Substitutions in a minibinder against a Strongyloidoidea ShKT domain-containing protein

The starting design was a helical minibinder of 70 residues that rested its third and fourth helices against a ShKT domain-containing protein from Strongyloidoidea.

Target sequence, possibly one domain of the protein: MPCCLETIGRNSCEEMSRTKPYAFEEKCENDPDFAIIQCCQTCQTSVKDYGLKIFKKGKKSKECFDRHAKKFCLQFLYRLGAWSGMQNNEMSCEGDSLPLAFRICRKTCGFCDRRLYINNNVSDYCKEREKKYLN

Starting binder sequence: DRVADMLVDFFKELGQDDLVAQAEEYLKQAPNLSDAQKKEAIEILLDYAAHFGRKAGVDSSKLFIAFFNQ

Folding the sequences together gives this model.
Amino acid sequence: MPCCLETIGRNSCEEMSRTKPYAFEEKCENDPDFAIIQCCQTCQTSVKDYGLKIFKKGKKSKECFDRHAKKFCLQFLYRLGAWSGMQNNEMSCEGDSLPLAFRICRKTCGFCDRRLYINNNVSDYCKEREKKYLN
Amino acid sequence: DRVADMLVDFFKELGQDDLVAQAEEYLKQAPNLSDAQKKEAIEILLDYAAHFGRKAGVDSSKLFIAFFNQ
């Protein structure tokens, strides 16, 4: 599973919360990319609890989809150079591209699997970057 | 599309020629896209901006704020 990230930046997330509080809270509740990746700390999202809520057992979730074709995301999943034409980068479901993978290939990369959230199975990207007091 | 123009400039600053081309292609095709398609395309480009901006030490937050307030 992803960890609680704030890729937009703490000051910017707090500014959005202050200036448009109802719009901000709506995105925290209904937009998994916003709630987990972009402004997770300001949203005060529990990634485990949020994932268990939106990826329901035995049912398709409307939040479980890919934003690219499955064929593209399979190349991304298997590190087959889906981004090999991109300067300076090789993209995959793991490592530094995890935030991007959660958005564009969420289903194919396996982020919708409830077992990740039940077992608190945090990605290696998160373990290596996380020295914060998030516990 | 102001956010798309900002994205072009941002990717030029990063030296990300493929992403400049993608943002410029979006601007060319935007009149033919639905509102939902425009939103989707811009959100993806914003995520690339955050990803490559972070790797280069360049702040992308102004792009997200502009999009959020739009």

On binder helix 3, Glu40 formed a salt bridge with target Arg67, while Glu43 and Asp47 paired with target Arg103. Farther along, Tyr48 lay against target Trp83 and Leu100, His51 against target Ser97, and Phe52 against target Met86 and Met91. On helix 4, Ser61, Phe64 and Ile65 covered the target's Ile8, Ser12 and Met16, and Phe68 met its Met16, Lys20, Ala23, Phe24 and Lys27.

All structures and outcomes here were computational predictions, untested by experiment. Each design made one substitution in the incumbent, the best binder up to that point, and was compared with it.

1. H51R, on helix 3, ranked worse than the starting design. The histidine had rested on target Ser97, but the arginine could not be placed reliably, so its contacts offered no explanation. The starting design remained the incumbent.

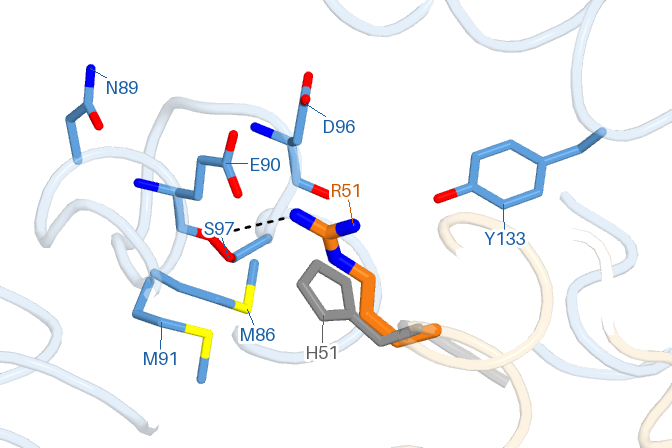
H51R, with the old side chain in gray, the new one in orange, and target residues including Met91, Asp96 and Ser97 in blue. Here and below, any dashes link polar atoms that lie close in one sampled model; a bond that most other predictions lack is treated as absent in the text.

2. D47S, on helix 3, was predicted to strengthen binding greatly. Serine replaced the salt bridge to target Arg103 with a hydrogen bond and still packed against it. New contacts included binder Ile44 with target His68 and binder Tyr48 with target Ile104. A small polar side chain may have let the helix settle more snugly, outweighing the lost charge pair. This design became the incumbent.

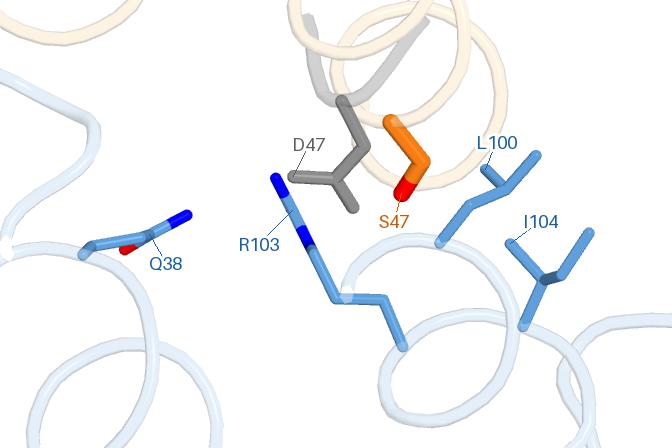
D47S with target Gln38, Leu100, Arg103 and Ile104.

3. D18N, on helix 2, left predicted affinity about the same. Aspartate had touched target Ser84, and the neutral amide touched neighboring Gly85 instead. The charge at this position seemed to matter little, and Asp18 was retained.

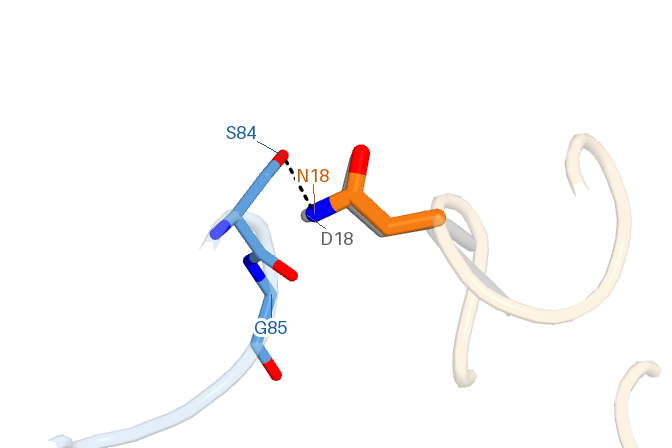
D18N beside target Ser84 and Gly85.

4. F68V, on helix 4, ranked far lower. The phenyl ring had spanned target Met16, Lys20, Ala23, Phe24 and Lys27, whereas valine reached only Met16. The short, branched side chain probably left much of this surface uncovered.

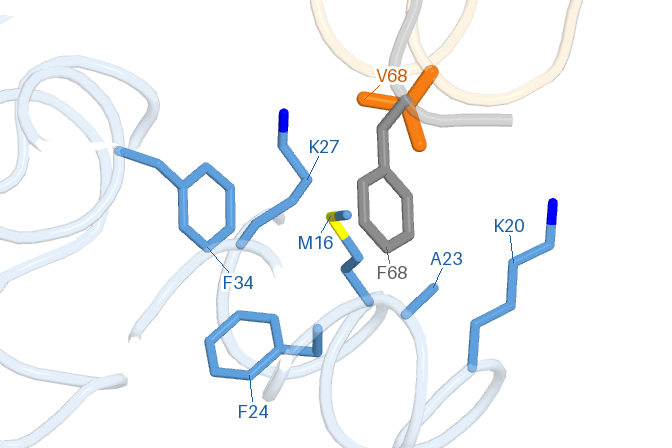
F68V with target Met16, Lys20, Ala23, Phe24 and Lys27.

5. With Y48H, on helix 3, predicted affinity was lower. In the incumbent, tyrosine hydrogen-bonded to target His68 and packed against the target's Trp83, Leu100 and Ile104. Histidine kept only Leu100, suggesting that a smaller, more polar ring filled this largely hydrophobic site poorly.

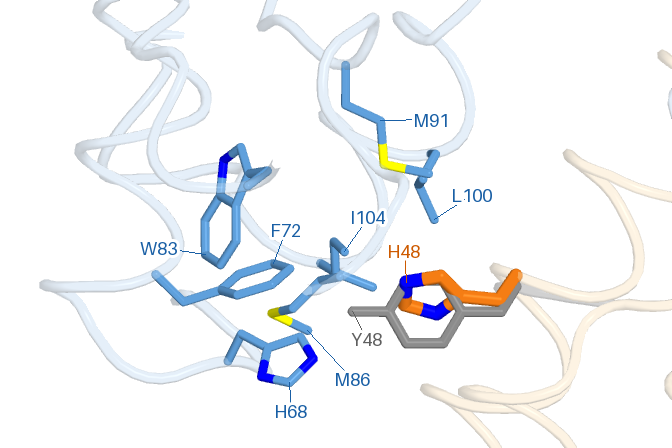
Y48H among target His68, Trp83, Leu100 and Ile104.

6. S61T, on helix 4, was inferior by the score. Serine had leaned on target Ile8, and threonine formed a hydrogen bond to that residue's backbone. However, binder Ile65 lost its contact with target Met16, so accommodating the added methyl group may have disturbed packing a helical turn away.

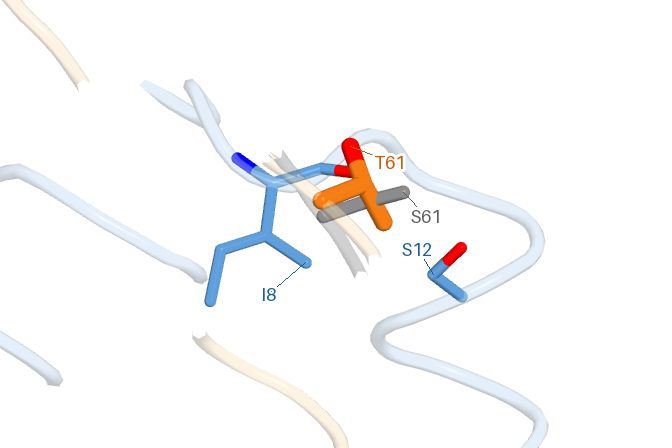
S61T beside target Ile8 and Ser12.

7. F68L was predicted to weaken binding greatly. Leucine held target Met16 and Lys27 and reached Phe34, but gave up the target's Lys20, Ala23 and Phe24. The backbone hydrogen bond between binder Asn69 and target Lys20 also disappeared. Hydrophobicity alone apparently could not replace a broad, flat ring.

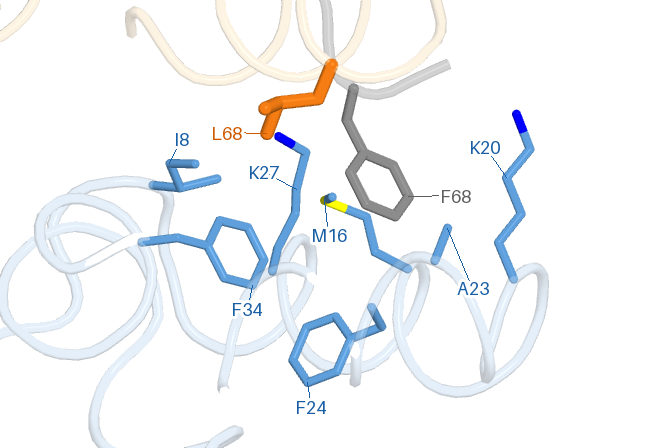
F68L with target Met16, Phe24, Lys27 and Phe34.

8. H51K ranked far worse. The incumbent's histidine lay against target Met91, Ser97 and Leu100, and lysine still engaged them, now hydrogen-bonding to Ser97. Yet binder Arg54 and Lys55 both lost their salt bridges to target Asp96. Another long, positive side chain may have been unwelcome beside this basic pair, which would also fit the result for arginine.

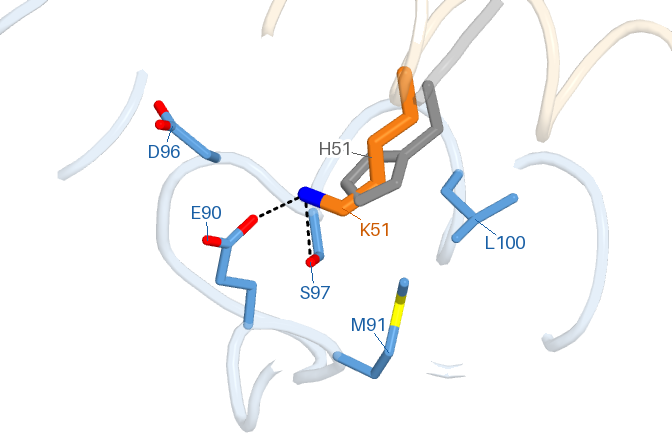
H51K among target Met91, Asp96, Ser97 and Leu100.

9. Predicted affinity was lower with F68M. Like leucine, methionine touched target Met16, Lys27 and Phe34 and missed Lys20, Ala23 and Phe24, again pointing to the value of the ring's coverage. The penalty was milder than for valine or leucine, perhaps because a flexible, unbranched chain adapted more easily.

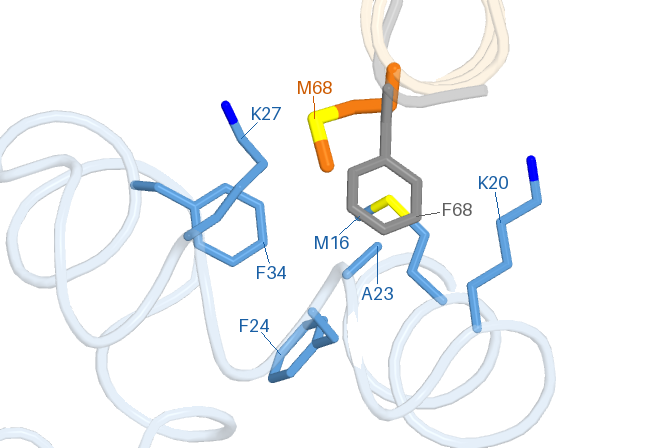
F68M with target Met16, Lys20, Lys27 and Phe34.

10. Y48F ranked higher. Removing the hydroxyl ended the hydrogen bond to target His68, but the ring now packed against that residue and the target's Phe72 and Met86, while keeping Trp83, Leu100 and Ile104. Together with Y48H, this suggested a site that preferred a nonpolar aromatic ring. The new incumbent carried D47S/Y48F.

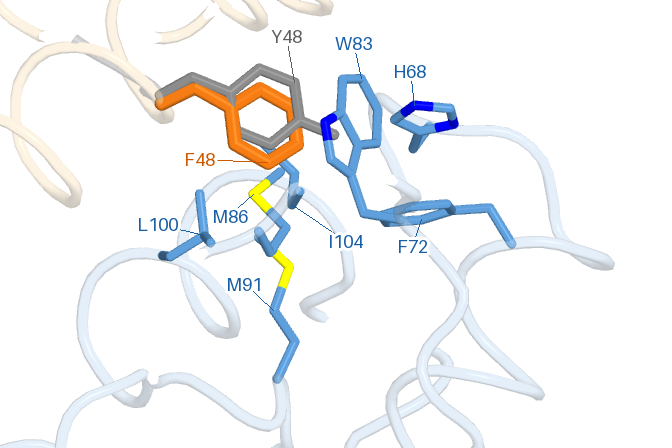
Y48F among target His68, Phe72, Trp83, Met86, Leu100 and Ile104.

11. Q22Y, on helix 2, was predicted to weaken binding. Glutamine had made no lasting contact with the target. Tyrosine reached target Trp83, and binder Asp18 gained a hydrogen bond to the backbone of target Met86. These added contacts did not account for the decline.

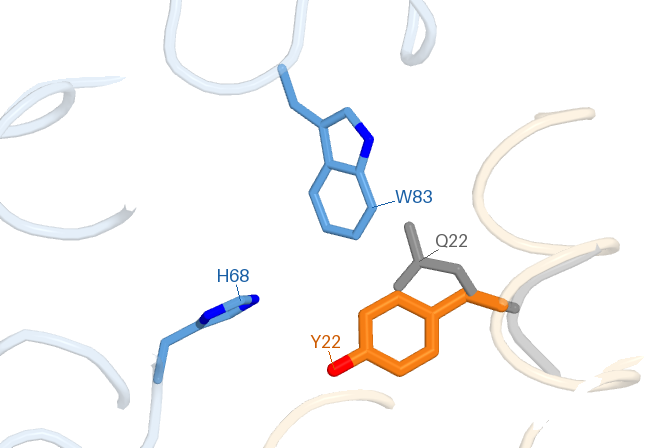
Q22Y near target His68 and Trp83.

12. E40D, on helix 3, ranked lower. Both acids formed a salt bridge with target Arg67, so the contacts revealed no cause. Aspartate, shorter by one methylene group, may have made the pair with less favorable geometry.

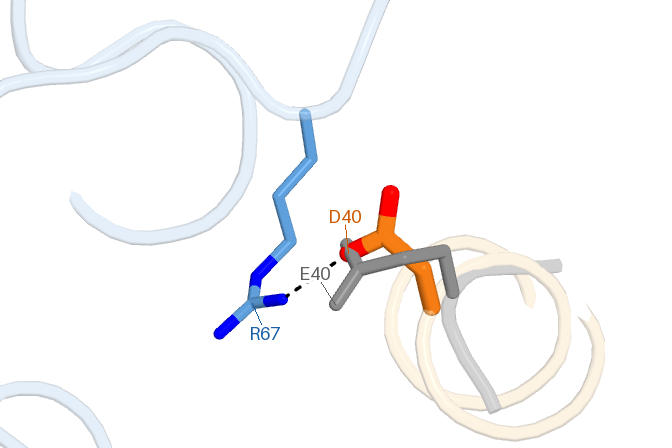
E40D beside target Arg67.

13. K55T, on helix 3, gave lower predicted affinity. Lysine had formed a salt bridge with Asp96 in a target loop, whereas threonine found no stable partner. Reaching that acid probably required both length and positive charge.

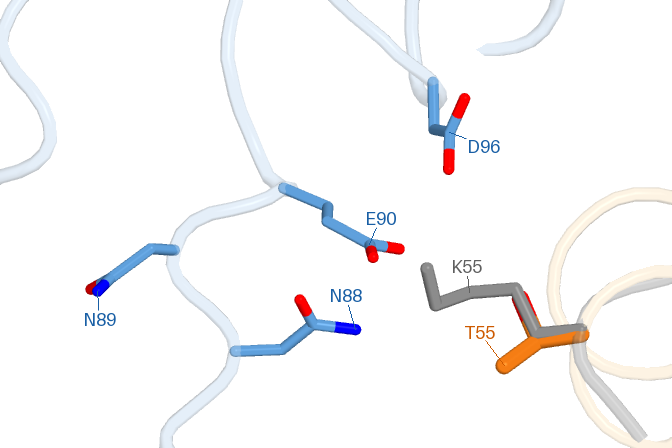
K55T with target Asn88, Asn89, Glu90 and Asp96.

14. By the score, S47Y was far inferior. Tyrosine extended to target Asp33 and Gln38 and hydrogen-bonded to the latter. It still touched target Arg103 but lost serine's hydrogen bond there, and binder Glu43 shifted its packing from target Arg67 to Arg103. As with aspartate, a side chain larger than serine seemed to hinder the seating of helix 3.

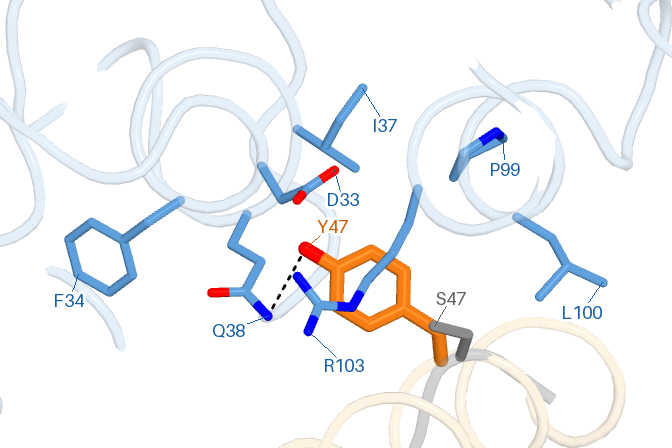
S47Y among target Asp33, Gln38 and Arg103.

15. L46F, on helix 3, ranked worse. Leucine had only grazed target Arg103, while phenylalanine pressed against it and target Ile8. Helix 4 contacts rearranged: binder Phe64 gained target Met16 and Phe34, but binder Ser61 and Ile65 lost target Ile8 and Ser12, respectively. The added bulk may have displaced the neighboring helix.

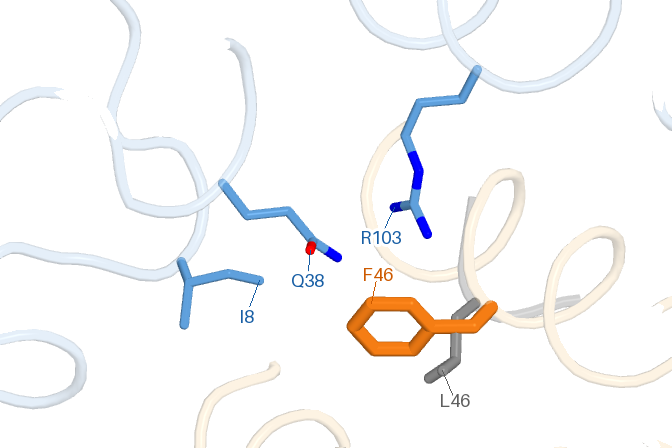
L46F with target Ile8, Gln38 and Arg103.

16. Predicted affinity was far lower with Q22L. Like tyrosine, leucine touched target Trp83 where glutamine had no persistent contact, and again the contacts left the result unexplained. Both hydrophobic replacements fared worse, so a polar residue may have better suited this position on helix 2.

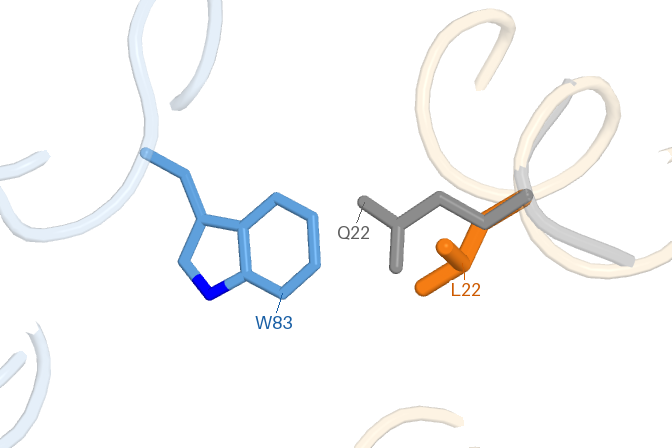
Q22L near target Trp83.

17. F64H, on helix 4, was superior by the score. Phenylalanine had contacted target Ile8 and Gln38; histidine kept only Ile8, and binder Ser61 eased away from that same residue. The contacts did not explain the gain, though a smaller, polar ring may have suited the partly polar surroundings. The incumbent now carried D47S/Y48F/F64H.

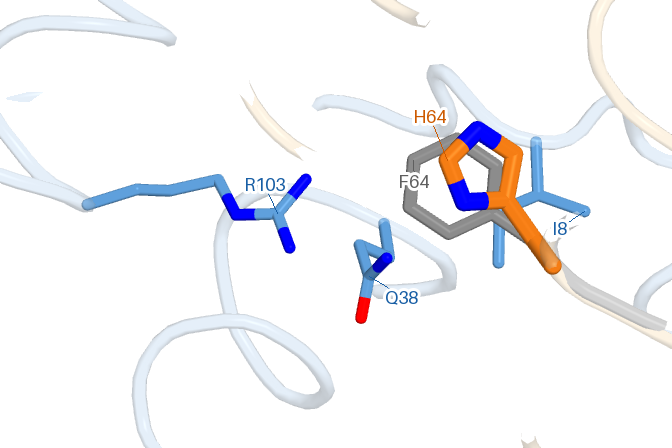
F64H with target Ile8, Gln38 and Arg103.

18. I65D, on helix 4, was predicted to weaken binding. Isoleucine had covered Ser12 and Met16 on a target helix, whereas aspartate merely brushed Met16. The likely cost was the loss of nonpolar packing, which a short, charged side chain could not supply.

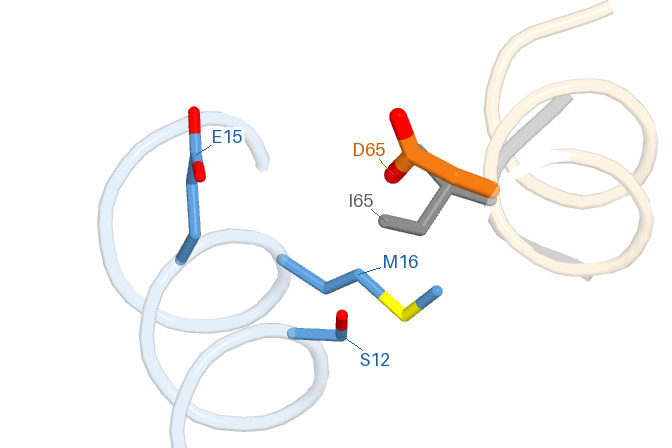
I65D beside target Ser12, Glu15 and Met16.

19. S61N ranked lower. The incumbent's serine only skimmed target Ile8 and Ser12, while asparagine packed against Ile8 and hydrogen-bonded to its backbone. As with threonine, binder Ile65 lost target Met16, suggesting that a larger residue gained its hydrogen bond at the expense of nearby packing. Ser61 was retained.

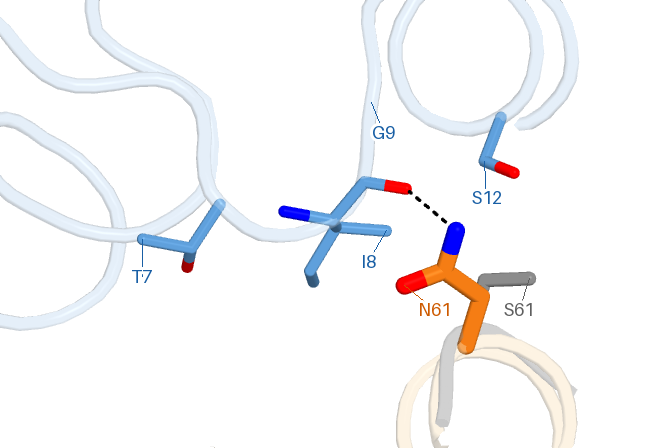
S61N with target Thr7, Ile8, Gly9 and Ser12.

The best design overall was D47S/Y48F/F64H, from design 17. It ranked far higher than the starting design, and its interface was predicted with confidence.

Final binder sequence: DRVADMLVDFFKELGQDDLVAQAEEYLKQAPNLSDAQKKEAIEILLSFAAHFGRKAGVDSSKLHIAFFNQ

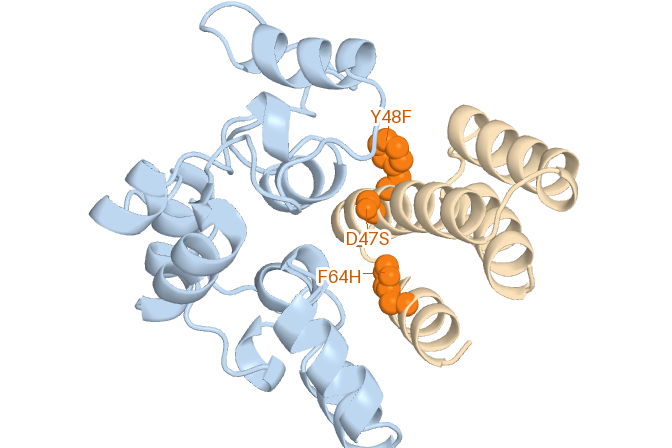
The whole final complex, with the target in pale blue, the binder in pale orange and the side chains changed by D47S/Y48F/F64H as orange spheres.

The predictions favored an interface carried by binder helices 3 and 4, each anchored by a phenylalanine. Binder Phe48 sat among target His68, Phe72, Leu100 and Ile104, and binder Phe68 covered the surface around target Met16, Phe24 and Lys27, supported by the hydrophobic Ile65 of the binder. Small serines were preferred at binder position 47, against target Arg103, and at position 61, near target Ile8. Histidine was favored over phenylalanine at position 64 and over lysine or arginine at 51. Long, charged side chains suited the salt bridges, with binder Glu40 facing target Arg67 and binder Lys55 facing target Glu90 and Asp96.

The predictions disfavored extra bulk at binder positions 46, 47 and 61, a more polar ring at 48, nonaromatic replacements at 68, aspartate at 65, shorter side chains at 40 and 55, and hydrophobic replacements for Gln22, even when such substitutions added contacts of their own.